User: An arginine on a strand stands out among the hydrophobic residues of this site on Ten1, a CST complex subunit from Aureobasidium. How does my nanobody meet it?

Target: MSASSPLPSRLCSISQLPTLRSSDKVRFLGCVNHYDEATATLSLFHNFPTPQDRQIAQVDISQLLDTIDRQLLQIGAWINVVGYVTPSTSTNRIQVQAVIIWSAGAINLQQYETALVSRQTT

Starting nanobody: QVQLQESGGGLVQPGGSLRLSCAASGFTLSDYPMYWVRQAPEKGLEWVSTIFGGSNASYYKDSVKGRFTVSRDNAKNTLYLQMNSLKPEDAAQYYCAKGPPWGFGDVDEIESRGQGTQVTVSS

Predicted complex (target, then binder):
């Protein structure tokens, strides 16, 4: 009898994803750097805590194609991802299988980054 | 000033239905993730459902999926929760809640919520 609030999807930064296990459920925000149409993969980044900590999340949206809003694919868009970490051979290139994505719109990055700091756990 | 007011709670028999409403003022409801959360006696606040801003995507706690439907009426700035096939374990105070743009329904991510409306299921 599980009562979770919400599904176990911990708020993470992209820079924290390499520390997580395969199949961990995660939630993070990132900026679209690139969309590879052939593989249905979004490349997302967030320069946090510093630009030197930059990581790229490779987010597979193939299971979402029939419902996705095309505005989410625009370079420079900020989007939220809920998904599962999948195996990767690179700590700088984290693979995520998306369950849901949605637009963050005109996000206040300072507010988001403050929330990340206050919720930092692994 | 953000305000949320829930209504539509009541007493129902197991298997019955209720529709909860949440009138929002001070913000445009469709611009933000909106949640239904509930609190039963002896339990903490529990996420039930989310409808995301900027899309029609919605997501549900597993135990209510298929029985509950979240929706909104943008013209009335009102959120709804249609609850069917109610069970005794659904009895709780139900709240609608507004999250930040990155929110998904974690209780630590609630920016505002209403006073709640009581749902009682006789067992």
């Amino acid at each position: 009898m599980s009562a979770s609030s919400p599904l176990p999807s911990r708020l993470c930064s992209i820079s924290q994803l390499p520390t997580l296990r395969s199949s961990d459920k995660v939630r993070f925000l990132g900026c679209v750097n690139h969309y590879d149409e052939a593989t249905a993969t979004l490349s997302l980044f967030h320069n946090f805590p510093t630009p030197q900590d930059r990581q790229i999340a490779q987010v597979d949206i193939s299971q979402l194609l029939d419902t996705i809003d095309r505005q989410l694919l625009q370079i420079g868009a900020w989007i939220n991802v809920v998904g599962y970490v999948t195996p990767s051979t690179s700590t700088n290139r984290i693979q995520v299988q998306a369950v849901i994505i949605w637009s963050a719109g005109a996000i206040n990055l300072q507010q988001y980054e403050t929330a990340l700091v206050s919720r930092q756990t692994t | 000033q953000v305000q949320l007011q829930e209504s539509g709670g009541g007493l129902v028999q197991p298997g019955g239905s209720l529709r909860l409403s949440c009138a929002a003022s001070g913000f445009t409801l469709s611009d933000y993730p909106m949640y239904w959360v509930r609190q039963a006696p002896e339990k903490g606040l529990e996420w039930v459902s989310t409808i995301f801003g900027g899309s029609n995507a919605s997501y549900y706690k597993d135990s209510v999926k298929g029985r509950f439907t979240v929706s909104r009426d943008n013209a009335k700035n009102t959120l709804y929760l249609q609850m069917n096939s109610l069970k005794p374990e659904d009895a709780a105070q139900y709240y609608c809640a507004k999250g930040p743009p990155w929110g998904f329904g974690d209780v630590d991510e609630i920016e505002s919520r209403g006073q709640g409306t009581q749902v009682t299921v006789s067992s």

Reply: That is target Arg27, which forms a salt bridge with binder Glu109 and a hydrogen bond with the backbone of binder Trp102. The target has its own Trp102, touched by binder Phe52 and Phe104. Numbering is sequential along each chain, without an antibody scheme. Nothing here is measured: structures are predicted, and a model's interface score decides each outcome.

User: What does Phe52→Ser/Gly103→Leu do?

Reply: The mutant ranks worse. In the baseline, CDR2's Phe52 rests against target Ile100 and Trp102, while CDR3's Gly103 grazes target Arg27 and Trp102. The mutant cannot be placed reliably, and either the lost ring or the added bulk could be responsible.

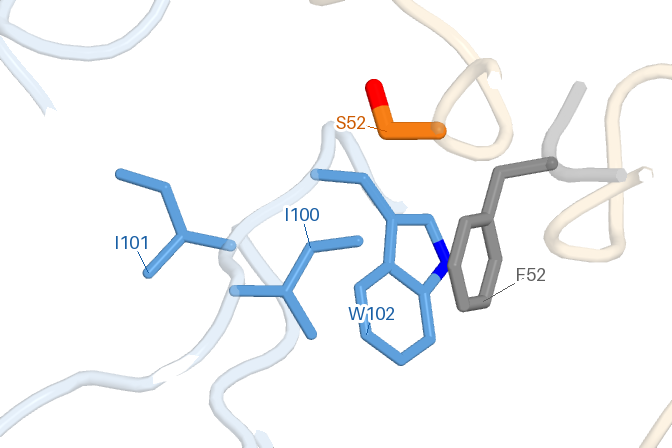
Phe52→Ser, with the old side chain gray, the new one orange, and target Ile100, Ile101 and Trp102 blue. Each close-up shows one of several predicted models, with close polar atoms joined by dashes; the description keeps to bonds found in a majority of the models.

User: And Phe104→Tyr, in CDR3?

Reply: It ranks about level. Both rings contact target Arg27, Val82 and Trp102, but tyrosine trades Pro6 and Ile100 for Leu7. Binder Trp102 also loses its backbone bond to Arg27. Phenylalanine stays.

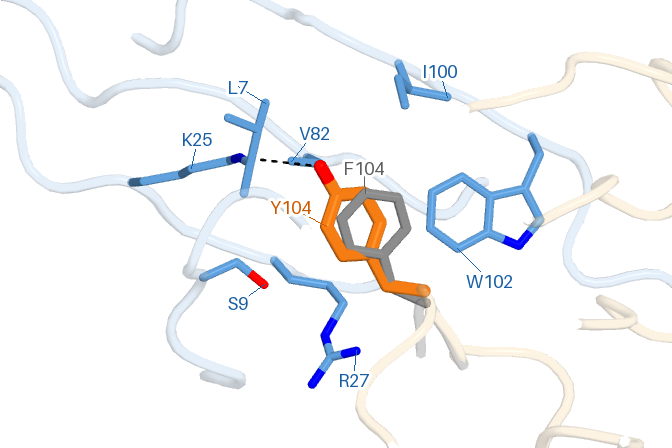
Phe104→Tyr among target Leu7, Arg27, Val82, Ile100 and Trp102.

User: How does Gly105→Lys/Glu111→Thr fare?

Reply: It is inferior by the score. These CDR3 residues originally just brush target Pro6 and Gln111, respectively, and no dependable pose emerges afterward. Extra positive charge may suit the target's arginines poorly, but neither mutation is tested alone.

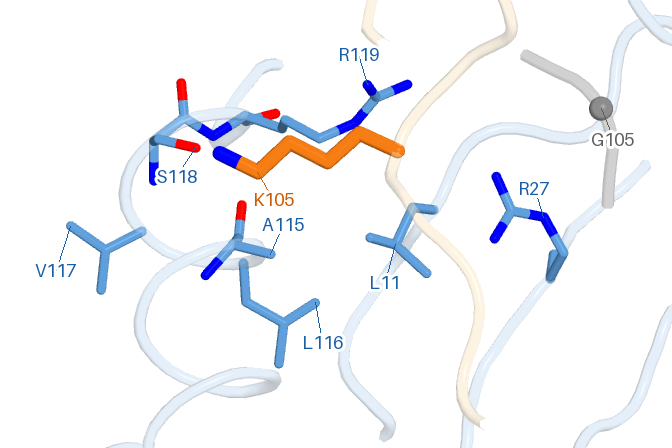
Gly105→Lys laid onto the baseline pose, with target Leu11, Arg27 and Arg119.

User: What about Gly103→Trp?

Reply: This ranks worse. Glycine's light contact with target Arg27 and Trp102 gives way to an uncertain placement. The loop may lack room for an indole, or need a backbone shape that glycine adopts easily.

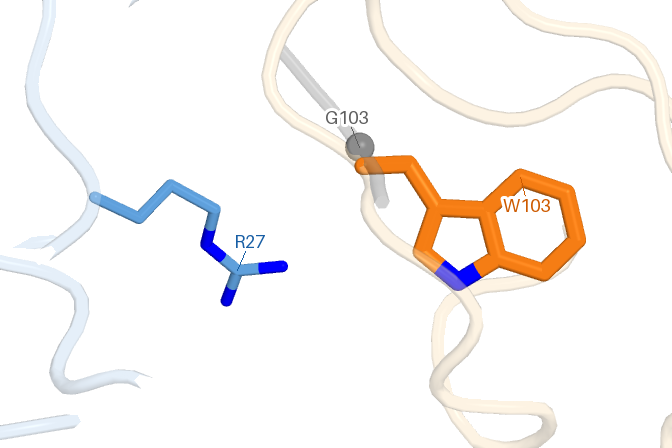
Gly103→Trp beside target Arg27.

User: And Glu109→Met, further along CDR3?

Reply: The score hardly moves, so glutamate remains. The salt bridge to target Arg27 disappears, the pose shifts, and methionine lies against target Arg119. That charge pair therefore seems replaceable.

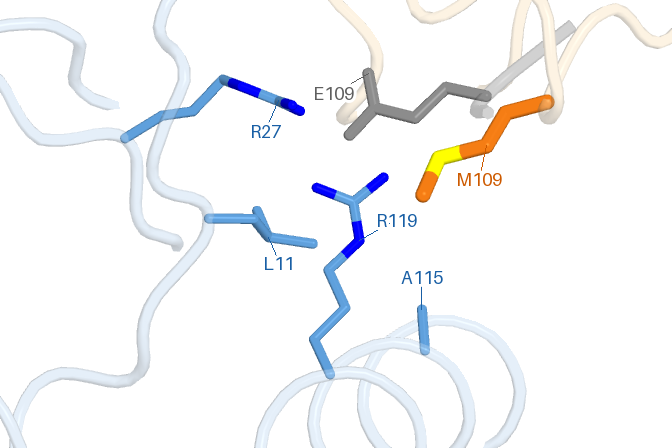
Glu109→Met with target Leu11, Arg27, Ala115 and Arg119.

User: What happens with Asn56→Ser, in CDR2?

Reply: It roughly ties with the baseline and is not kept. Neither residue touches the target consistently, though binder Tyr59 moves from target Ile100 to Val99.

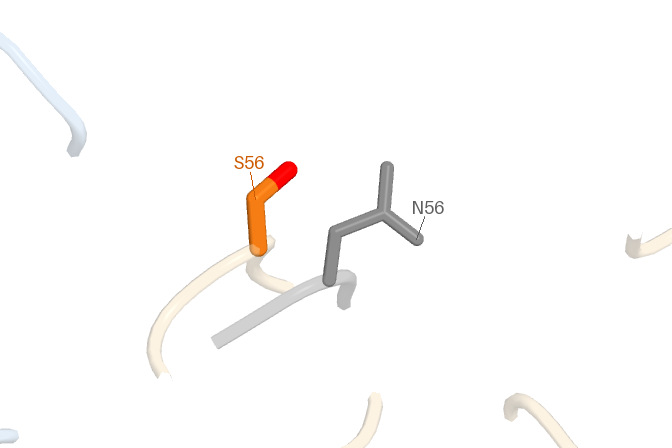
Asn56→Ser, with no target residue near enough to draw.

User: How about Ser55→Tyr/Pro101→Ser?

Reply: This mutant is superior by the score and becomes the baseline. In CDR2, Ser55 has no stable partner, whereas tyrosine reaches target Ile68, Ile101 and Trp102. In CDR3, Ser101 retains proline's backbone hydrogen bond to target Asn80, and also touches target Ala104 and bonds to its backbone. Binder Trp102 gains a hydrogen bond to target Gln111. Either hydrophobic coverage or the new polar contacts could help, so neither mutation gets sole credit.

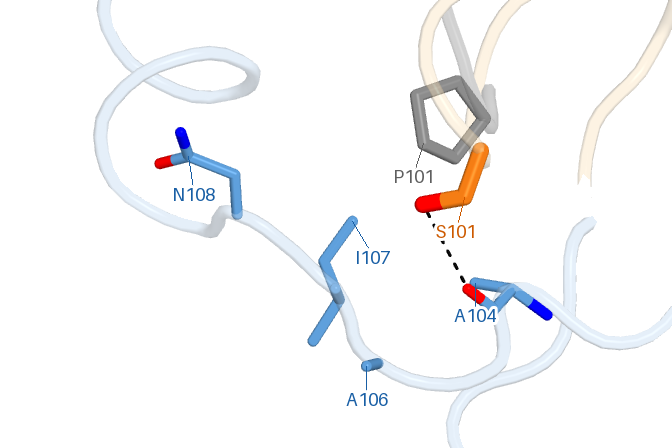
Pro101→Ser near target Ala104, Ala106, Ile107 and Asn108.

User: What does Trp102→Met do in the binder's CDR3?

Reply: It ranks far worse. Tryptophan nestles against target Ile107, Gln111, Tyr112 and Ala115, with hydrogen bonds to Gln111 and Arg27. Methionine yields no trustworthy pose, probably because a thin, flexible chain cannot cover this largely helical patch as an indole does.

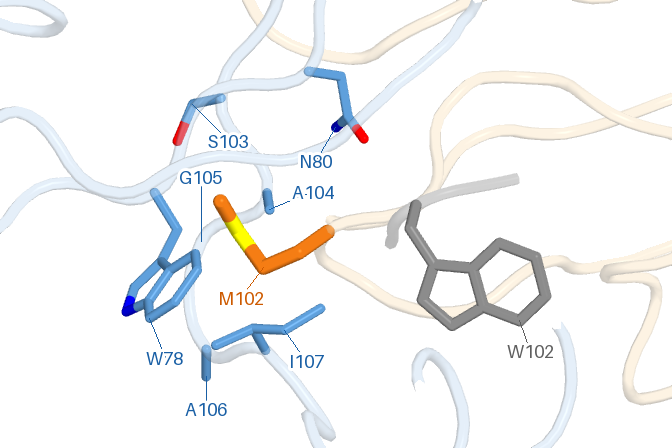
Trp102→Met laid onto the baseline pose, with target Trp78, Asn80 and Ile107.

User: And Phe52→Tyr/Tyr59→His, both in CDR2?

Reply: The pair is far inferior by the score. Phe52 normally meets target Ile100 and Trp102, and Tyr59 meets target Ala3, Pro6 and Ile100. The mutant's placement is unresolved. More polar rings may suit this greasy surface badly, though their effects cannot be separated.

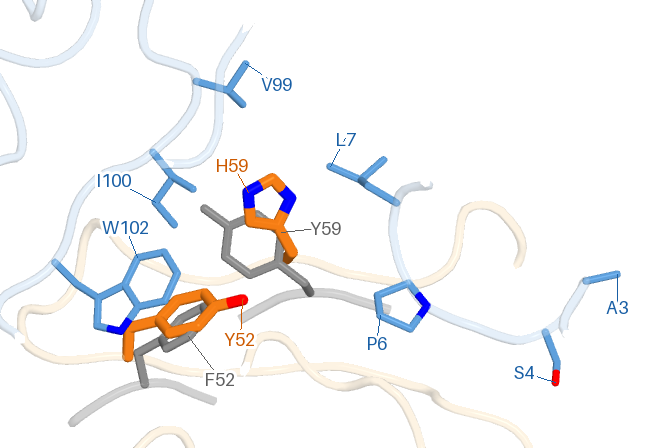
Phe52→Tyr/Tyr59→His with target Ala3, Pro6, Ile100 and Trp102.

User: How does Gly103→Ile compare?

Reply: It ranks far worse. Glycine skims target Arg27 and Trp102, while isoleucine leaves no reliable pose. Together with the tryptophan and leucine mutants, this suggests that bulk is unwelcome here.

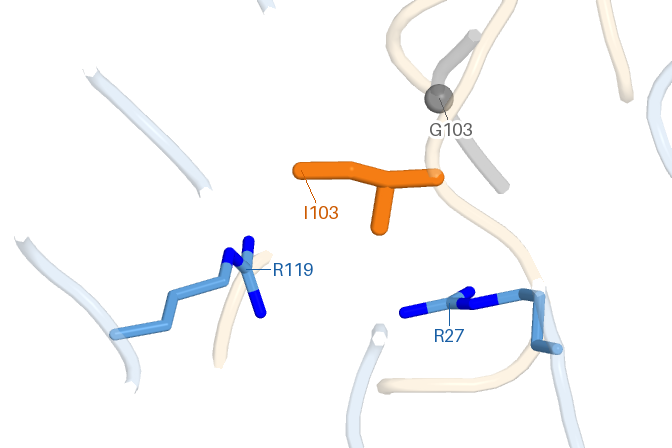
Gly103→Ile near target Arg27 and Arg119.

User: What about Asp106→Gln, in the same loop?

Reply: The ranking is essentially unchanged, and aspartate stays. Its salt bridges to target Arg27 and Arg119 become glancing contacts with those residues and Ser9. Binder Tyr59 picks up target Leu7, which may compensate.

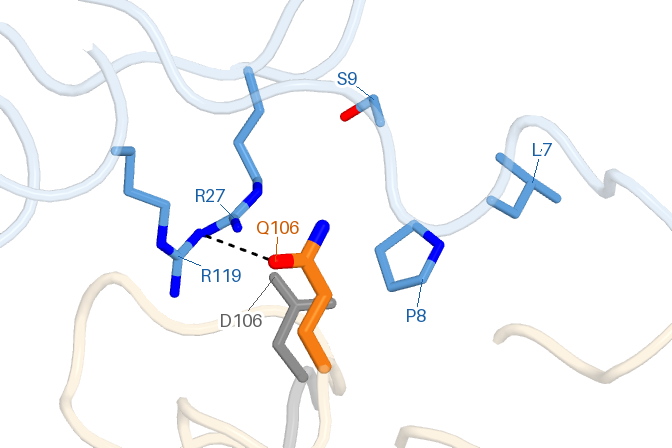
Asp106→Gln with target Ser9, Arg27 and Arg119.

User: And Tyr59→Met?

Reply: It scores about the same and is not adopted. Methionine gives up tyrosine's contacts with target Ala3, Pro6 and Ile100. Binder Tyr55 also loses target Ile101, binder Trp102 its hydrogen bond to Gln111, and binder Asp106 its bridge to Arg27. The contacts do not explain why this costs so little.

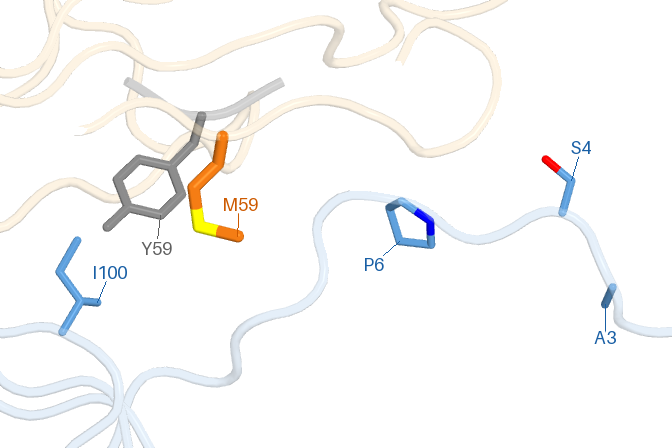
Tyr59→Met with target Ala3, Ser4, Pro6 and Ile100.

User: What comes of Gly53→Pro, in CDR2?

Reply: It ranks better and joins the baseline. Glycine has no lasting contact, but proline sits against target Trp102, as binder Pro33 now does too. Binder Tyr59 gains a hydrogen bond to the backbone of target Val99. Packing on target Ile101 and Ala104 is lost, as is the bond to Gln111. Proline's ring suits an aromatic face and may also steady the loop.

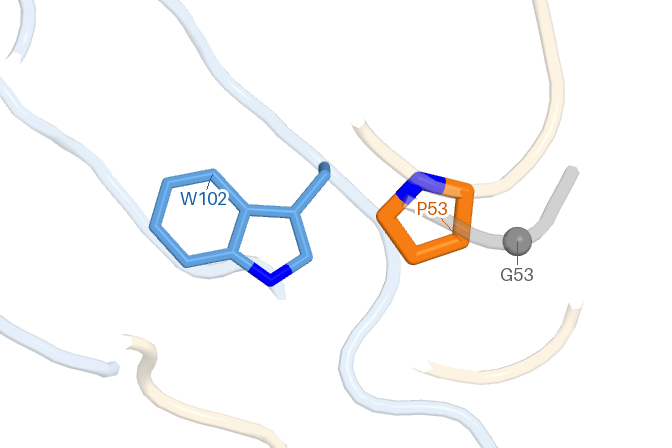
Gly53→Pro beside target Trp102.

User: How does Phe104→Tyr do on this baseline?

Reply: Again it ranks about level, so phenylalanine remains. Phe104 now only grazes target Leu7, Ser9 and Arg27, whereas tyrosine presses on target Arg27, Val82 and Trp102. As the pose shifts, binder Glu109 gains packing with Arg119, but Tyr59 loses target Pro6 and Val99, and binder Trp102 loses Ile107. The changes may cancel.

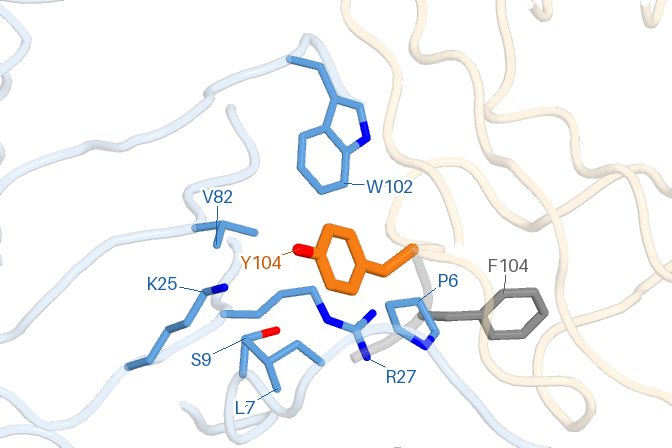
Phe104→Tyr among target Leu7, Ser9, Arg27, Val82 and Trp102.

User: And Asn56→Ser on this baseline?

Reply: It is far superior by the score and is carried forward. Neither residue holds a target contact, and binder Tyr59 loses its bond to target Val99, so the contacts offer no explanation. Since the same mutation is neutral in the starting design, its effect may depend on a loop containing Pro53 and Tyr55.

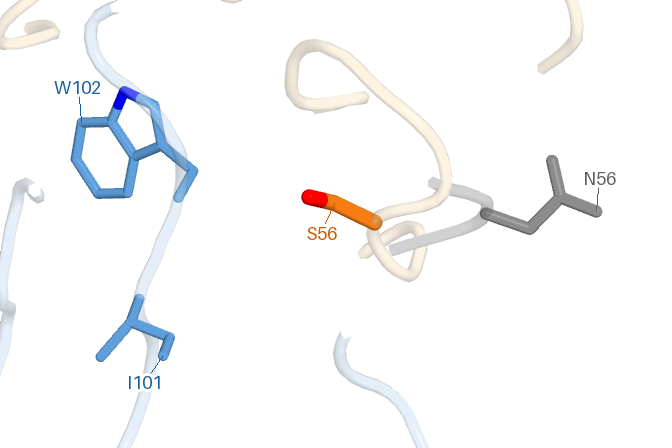
Asn56→Ser, with the old binder laid onto the new pose near target Ile101 and Trp102.

User: What does Gly105→Glu do?

Reply: The mutant ranks far worse. Glycine makes a backbone-to-backbone hydrogen bond with target Ser9. Glutamate touches target Pro8 and Ser9, bonds to Ser9's backbone and forms a salt bridge with Lys25, while binder Phe52 loses target Pro6. The added contacts apparently cannot replace the close backbone pairing that glycine allows.

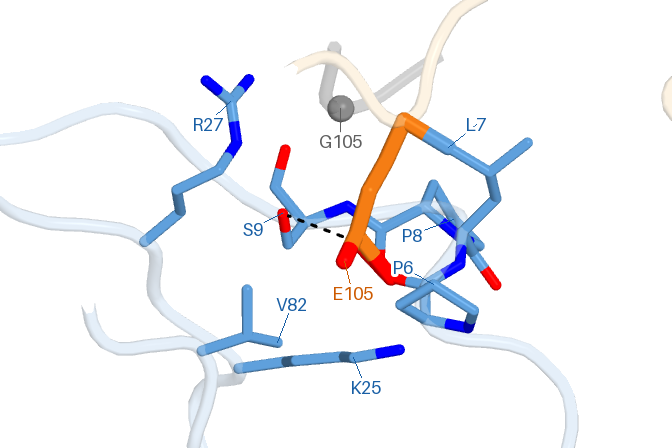
Gly105→Glu with target Pro6, Pro8, Ser9 and Lys25.

User: Which design ranks best overall?

Reply: The one carrying Gly53→Pro/Ser55→Tyr/Asn56→Ser/Pro101→Ser, which ranks far better than the start and has a confidently predicted interface.

Its sequence: QVQLQESGGGLVQPGGSLRLSCAASGFTLSDYPMYWVRQAPEKGLEWVSTIFPGYSASYYKDSVKGRFTVSRDNAKNTLYLQMNSLKPEDAAQYYCAKGPSWGFGDVDEIESRGQGTQVTVSS

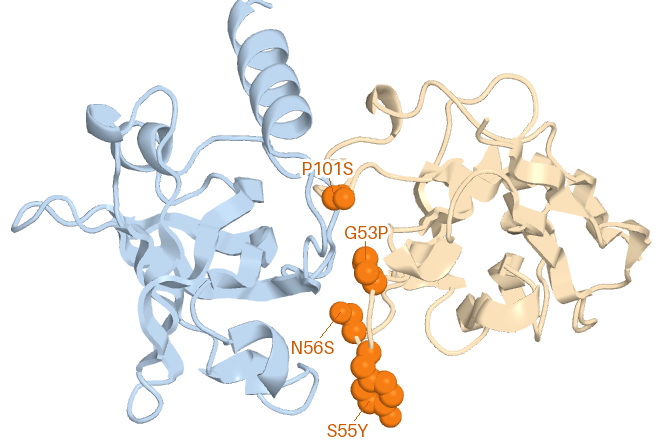
The final complex, with the target pale blue, the binder pale orange and the mutated side chains as orange spheres.

User: What does this target want from a binder?

Reply: The predictions favor tryptophan at binder position 102, against target Leu11, Ile107, Gln111, Tyr112 and Ala115. They also favor nonpolar rings around target Trp102, supplied by Pro33, Phe52 and Pro53, while binder Tyr35, Trp47 and Tyr59 cover the target's Ser5 to Leu7 stretch.

CDR3 contributes backbone hydrogen bonds: Ser101 to target Asn80 and Trp102, binder Trp102 and Gly103 to Arg27, and Gly105 to Ser9. Glu109 pairs with target Arg27 and Arg119, though individual salt bridges appear replaceable in earlier baselines. Ser56 is favored alongside Pro53 and Tyr55 despite lacking a steady contact.

The predictions argue against bulky or charged replacements for Gly105, bulk at Gly103, a slimmer side chain at binder 102 and, less certainly, polar replacements for Phe52.